# A nanobody against a tail assembly chaperone

The target is a tail assembly chaperone, or possibly one domain of it: MFDVTTLSKRYFGLRLTVEADDGKRDIDLEIEPPKLKTMKRLMALSKSGEDENQIDMLTDAMQKLLSKNKSGYKVPRELIEELNFDELQAILEAFLSWIAEVQNQKN

The starting nanobody, numbered sequentially rather than by an antibody scheme, is: QVQLVESGGGLVQAGDSLRLSCAASGRTSGVLFMGWFRQAPGKERERVASILKGGVGTDYADSVKGRFTISRDNAKRTLYLQMNTLKPEDTAVYYCAAKGFLGPAYWGQGTQVTVSS

Predicted structure:
């Protein structure tokens, strides 16, 4: 019997740096490989055009994506909102590139 | 910042195949989506296919599902549209587009595809 839970998992490592009263703090996340519904959510961003809700859609997608991690940490929305746009975009670019590397290594 | 140049269009007969190419140059950091759009005379531009950065997710208009395939060669910085089983209703100018999450898309100049019956 094949058991999908025995498959070895690879994680995307991400460090978020946040400001706190006592200085900067790092939050380290091990992001799970995306499920089909996560990929559908990301593809939906391509269809929105110049909607006034694009920022909210990006924030929601990022929060859900990053909250699927090995430790089960639920990323607060305000943590995402403290990232600038360049950082959000860089995280998405790195994540997508990582997924592509995993797929290519299968052959 | 990014420049897109399409090629591969032409005149073909119904049932033929054709592969479009889109060469990207300039700054491509920040591009999250690429895609193909088309515009027939007297009609609005419509989305044909989209692909996420890295080639990891694709989406297609219903009218081309199963016939068209979008793909990307990261080493060549080139986007492809493989068009199989072409129909006269696929006749249009095909445009390559690239965008980040916010802001306007960057467009190529287009390449004409004409499918005769």
């Amino acid at each position: 019997m094949f058991d999908v839970t025995t498959l070895s998992k690879r994680y995307f490592g991400l460090r978020l740096t946040v400001e706190a009263d006592d200085g900067k703090r790092d939050i380290d996340l091990e992001i799970e490989p995306p499920k089909l519904k996560t990929m559908k959510r990301l593809m939906a961003l391509s269809k929105s055009g110049e909607d006034e809700n694009q920022i909210d859609m990006l924030t929601d997608a990022m929060q859900k994506l990053l909250s699927k991690n090995k430790s089960g940490y639920k990323v607060p929305r305000e943590l995402i909102e403290e990232l600038n746009f360049d950082e959000l975009q860089a995280i998405l670019e790195a994540f997508l590139s990582w997924i592509a590397e995993v797929q290519n290594q299968k052959n | 910042q990014v420049q897109l140049v399409e090629s591969g269009g032409g005149l073909v007969q119904a049932g033929d195949s054709l592969r479009l190419s889109c060469a990207a140059s300039g700054r491509t950091s920040g591009v999250l989506f690429m895609g193909w759009f088309r515009q027939a005379p007297g009609k609005e531009r419509e989305r044909v296919a989209s692909i996420l950065k890295g080639g990891v997710g694709t989406d297609y208009a219903d009218s081309v599902k199963g016939r068209f395939t979008i793909s990307r060669d990261n080493a060549k910085r080139t986007l492809y549209l493989q068009m199989n089983t072409l129909k006269p209703e696929d006749t249009a100018v095909y445009y390559c587009a690239a965008k980040g999450f916010l802001g306007p898309a960057y467009w190529g100049q287009g390449t004409q595809v004409t499918v005769s019956s």

All structures and binding outcomes here are computer predictions, not measurements.

## G57→F

The starting design is the first incumbent, the design a mutant has to beat. Its G57, in CDR2, only grazes target M39 and M43. For G57→F, the model expects binding to hold.

The new ring lies against target L36, M39, K40 and M43, and binder F33 picks up target L42. Elsewhere, binder G30 and L32 lose their contacts with target Q89, and binder K53 leaves target E93. Gains and losses plausibly cancel, and the incumbent stays.

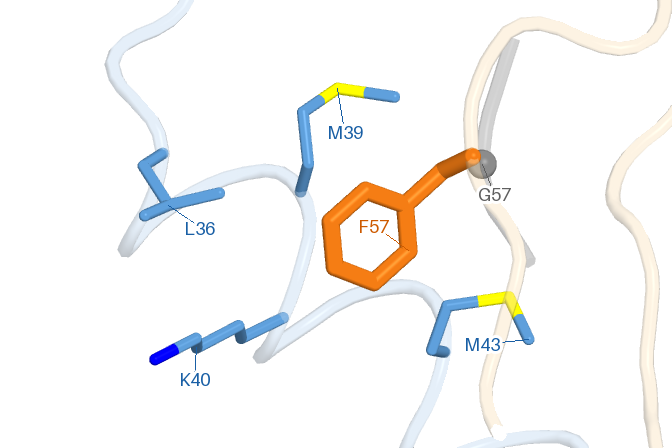
G57→F beside target L36, M39, K40 and M43, with the old side chain gray, the new one orange and the target's residues blue. Dashes in these pictures mark polar contacts in a single prediction; the text goes by what most predictions agree on, which may be fewer bonds.

## G30→H

In CDR1, G30 hydrogen-bonds through its backbone to target Q89 and E93. The predicted consequence of G30→H is preserved binding.

Histidine keeps the backbone bond to Q89, packs against that residue and hydrogen-bonds to both Q89 and E93. Binder F101 gains contacts with target Q54 and Q89, while binder K53 loses E93. The imidazole suits these polar partners, but may largely be trading one hydrogen bond for another. It is not kept.

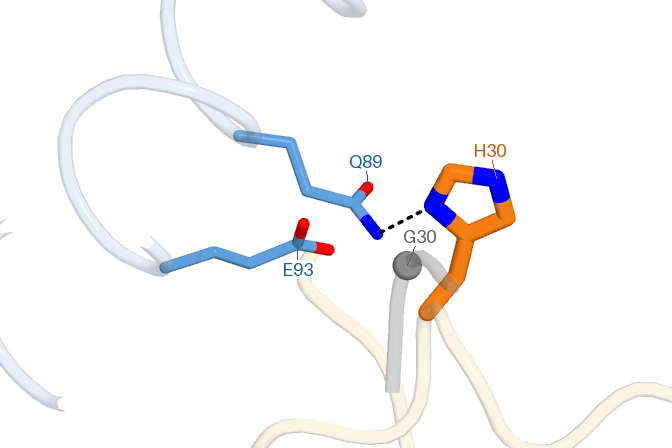
G30→H with target Q89 and E93.

## L52→E and V56→F

Both positions are in CDR2. L52 rests on target L42, M43 and L96, and V56 on target M39, I99 and A100. Applied to the incumbent, L52→E with V56→F is predicted to disfavor binding.

The mutant cannot be placed on the target with confidence, so its contacts are unknown. Burying a carboxylate among nonpolar side chains is usually costly, and a phenyl ring may crowd the space that valine fills. Either could be responsible, and both are discarded.

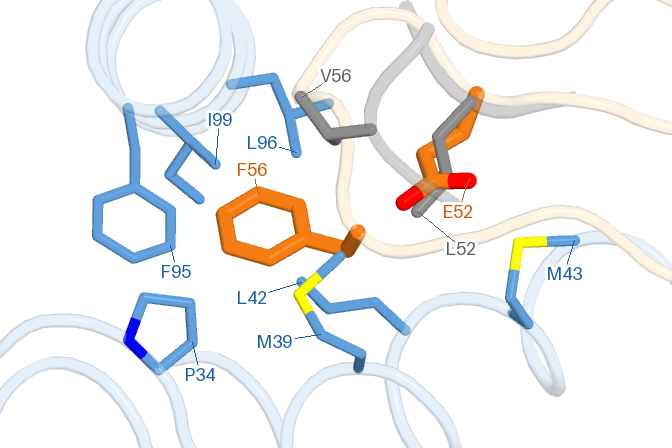
L52→E and V56→F laid onto the incumbent's pose, with target P34, M39, L42, M43, F95, L96 and I99.

## T58→M and D59→I

Further along CDR2, T58 brushes target M43 and D59 forms a salt bridge with target K47. With T58→M and D59→I in place, predicted binding falls.

The model finds no dependable binding arrangement. Isoleucine cannot pair with the lysine's charge, which is a likely cause, although the methionine's share cannot be separated out. Neither replacement is carried forward.

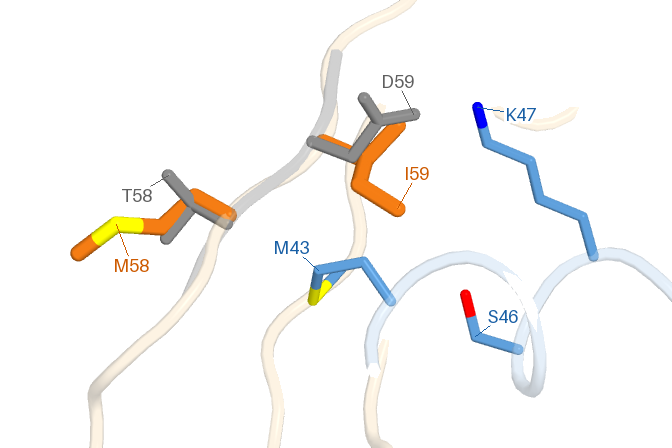
T58→M and D59→I laid onto the incumbent's pose, with target M43, S46 and K47.

## L52→Q

This mutant changes only L52, the CDR2 leucine seated on target L42, M43 and L96. The L52→Q mutant is compared with the incumbent, and its predicted binding is judged worse.

Its position on the target is uncertain. Glutamine is neutral and not far from leucine in size, so polarity alone seems enough to spoil this contact: an amide would give up water without finding good partners among these side chains. Leucine stays.

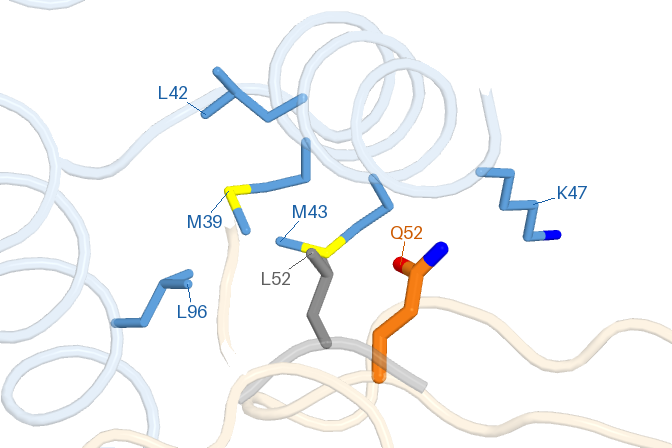
L52→Q with target M39, L42, M43, K47 and L96.

## L102→F

L102, in CDR3, lies against target Q54, I55 and F85. For L102→F, the model expects binding to stay much as it is.

Phenylalanine retains I55 and F85 and reaches target E50 and L58, but no longer packs against Q54. The site appears to accommodate a larger hydrophobic group without rewarding it, and the incumbent stands.

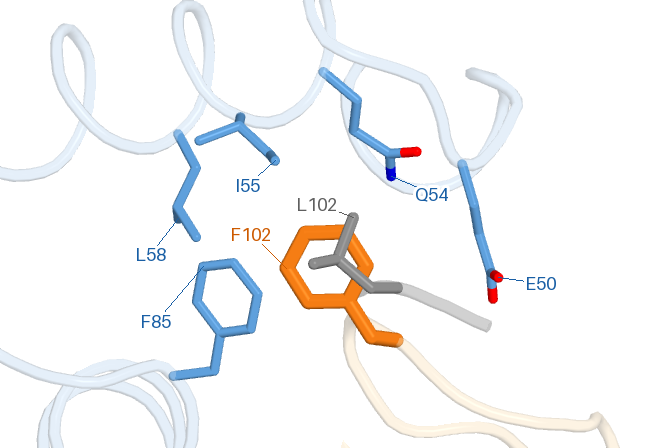
L102→F with target E50, Q54, I55, L58 and F85.

## K99→R

K99 of CDR3 makes only glancing contact with target Q54. The computed consequence of K99→R is essentially unchanged binding.

Arginine hydrogen-bonds to the target backbone at L45 and S46. Such bonds may do little more than repay the cost of displacing water and immobilizing a long side chain. The replacement is set aside.

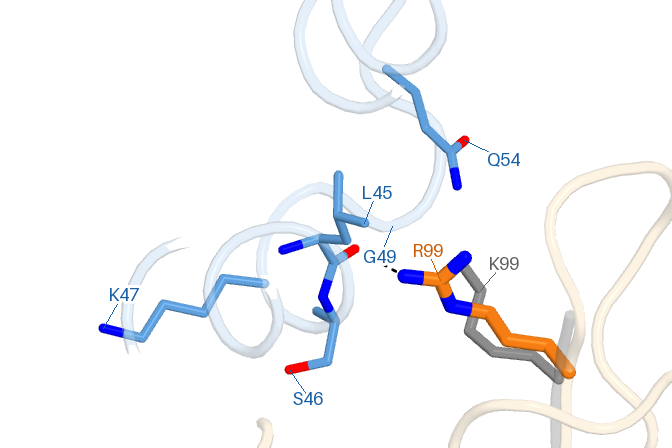
K99→R with target L45, S46, K47, G49 and Q54.

## D59→A

Here CDR2 residue D59, the salt-bridge partner of target K47, is replaced by itself. Applied to the incumbent, D59→A is expected to disfavor binding.

No reliable complex emerges. Alanine removes the carboxylate and adds no bulk, which points to a lost interaction rather than a clash. Binder R47, in the framework, also lies near target K47, and the aspartate may ease the repulsion between these positive charges. D59 is retained.

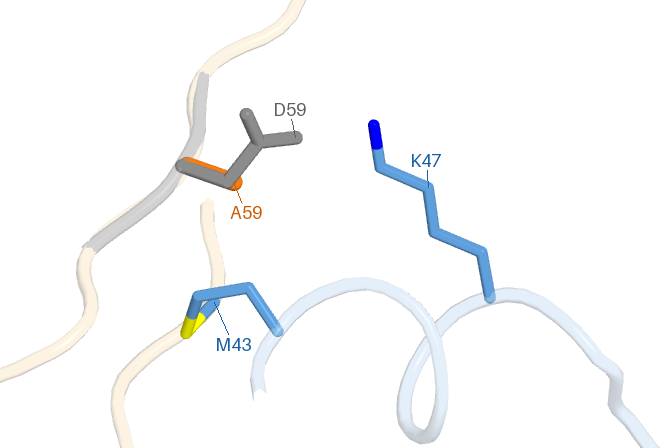
D59→A laid onto the incumbent's pose, with target M43 and K47.

## L52→F

The CDR2 leucine that covers target L42, M43 and L96 now becomes aromatic. With L52→F in place, modelled binding stays level.

The ring keeps those partners and adds target M39, while binder V56 loses M39 and binder K53 loses target E93. Set beside the glutamine and glutamate mutants, this suggests that nonpolar character matters more here than exact shape. The incumbent is unchanged.

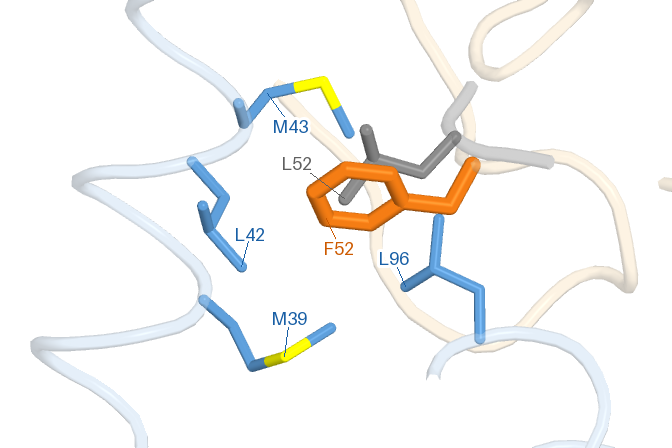
L52→F with target M39, L42, M43 and L96.

## P104→V

P104, in CDR3, has no consistent contact with the target. When the P104→V mutant is weighed against the incumbent, its predicted binding is judged equivalent.

Valine finds no steady partner either, which probably explains the indifference. Binder G30 and L32 lose target Q89 and binder K53 loses target E93, hinting that these contacts are dispensable. The valine is not adopted.

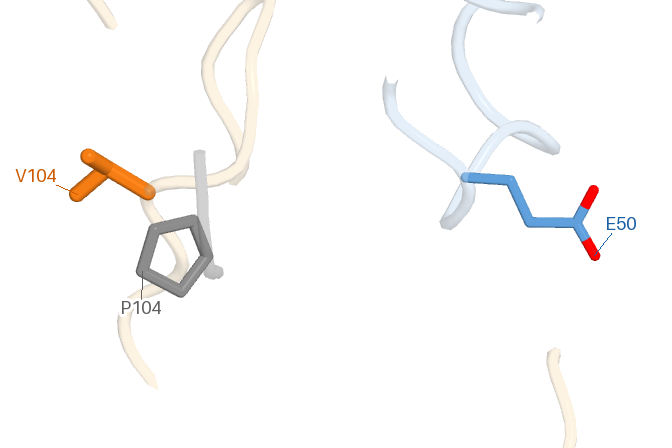
P104→V with target E50.

## D59→S

Serine puts a small hydroxyl in place of the CDR2 carboxylate that pairs with target K47. For D59→S, the model expects binding to fall.

The mutant has no well-defined placement. Serine can hydrogen-bond but is shorter and uncharged, so polarity alone seems a poor substitute for aspartate. The incumbent remains.

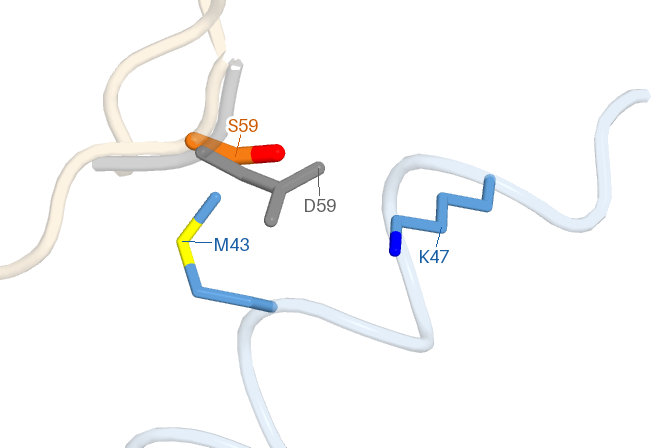
D59→S laid onto the incumbent's pose, with target M43 and K47.

## G30→L and S50→L

The backbone of G30 in CDR1 bonds to target Q89 and E93, while S50 in CDR2 lightly touches target M43 and S46. The predicted consequence of G30→L with S50→L is preserved binding.

Binder L30 merely skims Q89, and binder L50 packs against M43. Binder F33 gains target L42, and the backbone of binder G103 bonds to target Q54. Binder L32 loses Q89, and the salt bridge from binder D59 to target K47 disappears. New contacts may offset these losses, so the bridge itself is not required in every setting. Neither leucine is kept.

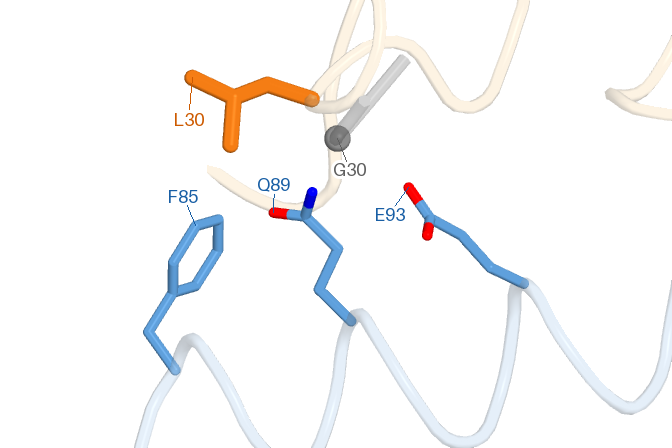
G30→L with target F85, Q89 and E93.

## D59→Y

Tyrosine brings a large ring to the CDR2 site where D59 meets target K47. Applied to the incumbent, D59→Y is computed to disfavor binding.

The model cannot settle on a complex. Small, polar, branched and aromatic substitutes at this position share the lack of a negative charge, making that the simplest explanation. The aspartate stays.

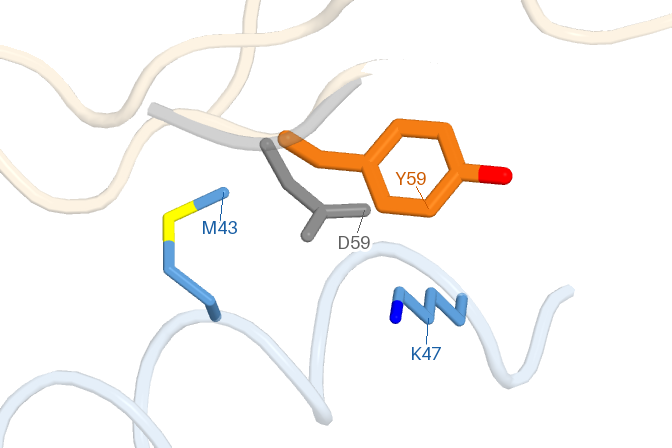
D59→Y laid onto the incumbent's pose, with target M43 and K47.

## S50→G

This replacement removes the side chain of CDR2 residue S50, which only just reaches target M43 and S46. With S50→G in place, predicted binding rises.

Glycine itself scarcely meets M43, and the gains appear in its neighbors. Binder R47 hydrogen-bonds to target S46 and binder D59 packs against M43, though binder L32 loses target Q89. Removing the hydroxyl may let this face of the nanobody settle more comfortably. Simple crowding is an incomplete explanation, since leucine is tolerated here alongside G30→L. The mutant becomes the incumbent.

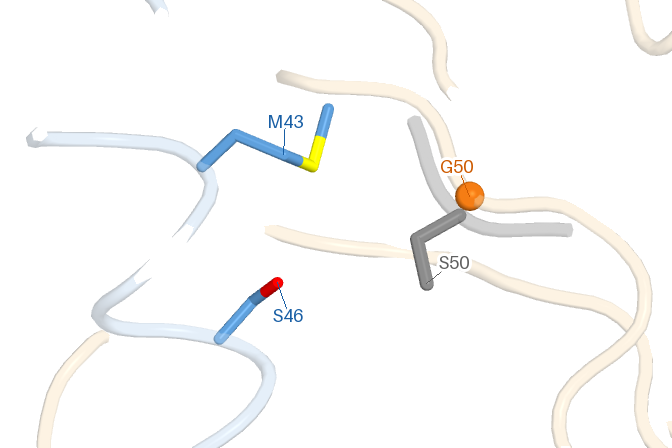
S50→G with target M43 and S46.

## F101→L

In the new incumbent, F101 of CDR3 sits against target L58 and L92. The F101→L mutant is set against that design, and its predicted binding is judged better.

Leucine keeps both partners, adds target L88 and Q89, and bonds to Q89 through its backbone. Binder L32 regains Q89, binder L52 packs on target L96, and the backbone of binder G103 bonds to target E50. A smaller, branched side chain probably nests among these helical leucines better than a flat ring. F101→L joins S50→G in the incumbent.

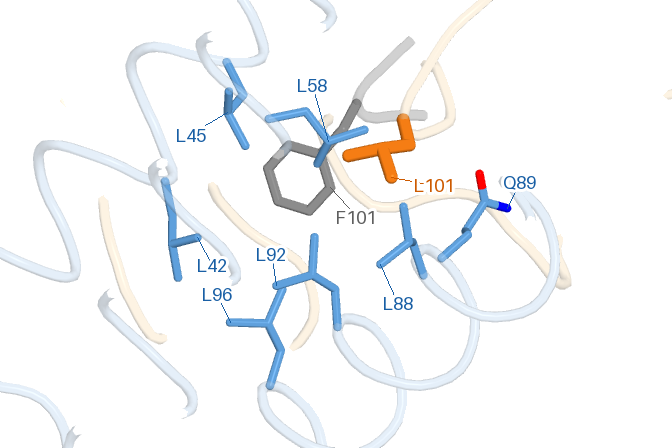
F101→L with target L42, L45, L58, L88, Q89, L92 and L96.

## G103→S

G103, in CDR3, now makes a backbone hydrogen bond to E50, in a target loop. For G103→S, the model expects binding to hold.

Serine loses that bond and only grazes E50. In exchange, binder L102 packs against target I55 and L58, and binder P104 against E50. CDR3 seems to shift into an equally serviceable arrangement, and glycine is retained.

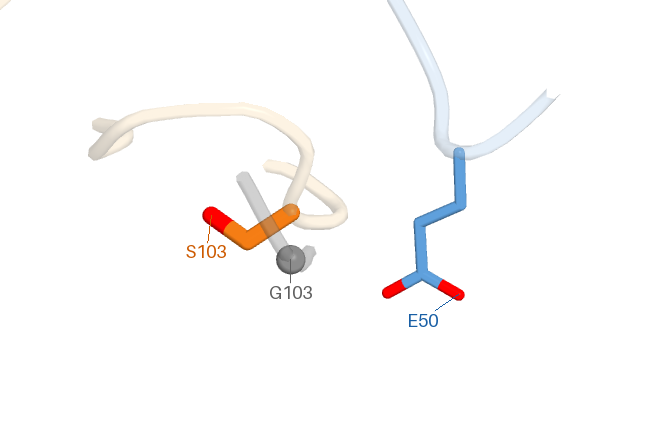
G103→S with target E50.

## G57→F and L102→M

G57 in CDR2 still only brushes target M39 and M43, while L102 in CDR3 now rests on target E50 and F85. The predicted consequence of G57→F with L102→M is strengthened binding.

The phenylalanine covers target M39, K40 and M43, and the methionine lies against target Q54 and F85. Binder V56 gains target Q103, while binder R47 loses its bond to target S46 and binder L52 loses target L42. The ring may bury more nonpolar surface, and the flexible methionine may fit its site more easily. G57→F alone makes no clear difference to the starting design, so the gain could come from the methionine, the pairing or the altered background. Both replacements are carried forward.

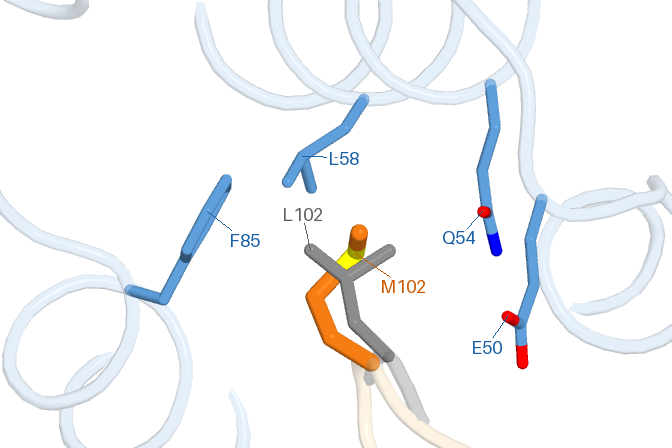
L102→M with target E50, Q54, L58 and F85.

## The design with S50→G, G57→F, F101→L and L102→M

This last incumbent is the best design overall. It has a confidently modelled interface and is predicted to bind far better than the starting nanobody.

Its sequence is: QVQLVESGGGLVQAGDSLRLSCAASGRTSGVLFMGWFRQAPGKERERVAGILKGGVFTDYADSVKGRFTISRDNAKRTLYLQMNTLKPEDTAVYYCAAKGLMGPAYWGQGTQVTVSS

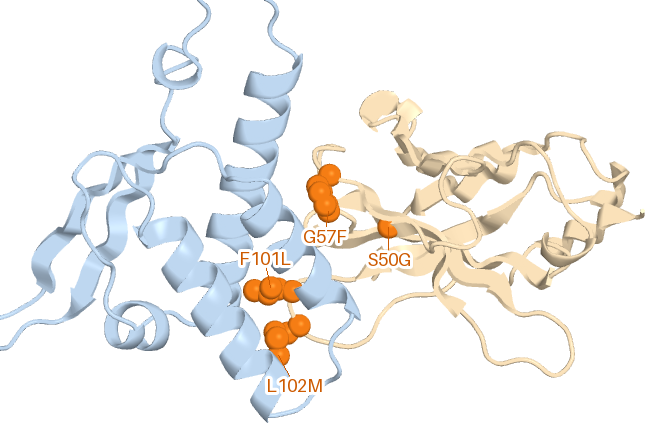
The whole final complex, with the target pale blue, the binder pale orange and the side chains that differ from the start as orange spheres.

## What the target asks of a binder

The predictions favor nonpolar coverage of a mostly helical surface. In CDR2, position 52 needs a hydrophobic side chain, leucine or phenylalanine, against target M43 and L96. Binder V56 covers target M39, I99, A100 and Q103, and an aromatic ring at 57 can extend that coverage over target K40. Glycine is preferred to serine at binder position 50.

In CDR3, the predictions favor leucine over phenylalanine at 101, facing target L58, L88, Q89 and L92. Position 102 accepts several hydrophobic residues against target F85, with methionine in the best design. In CDR1, L32 contacts target Q89, L92 and E93, and F33 contacts target M43, L45 and S46, although neither binder residue is tested by replacement.

The clearest polar preference is for aspartate at binder position 59, opposite target K47. The changes to avoid are removing that charge and placing a polar or charged group at 52. Extra hydrogen bonds from binder positions 30 and 99, or extra bulk at 52 and 102, bring no clear predicted gain.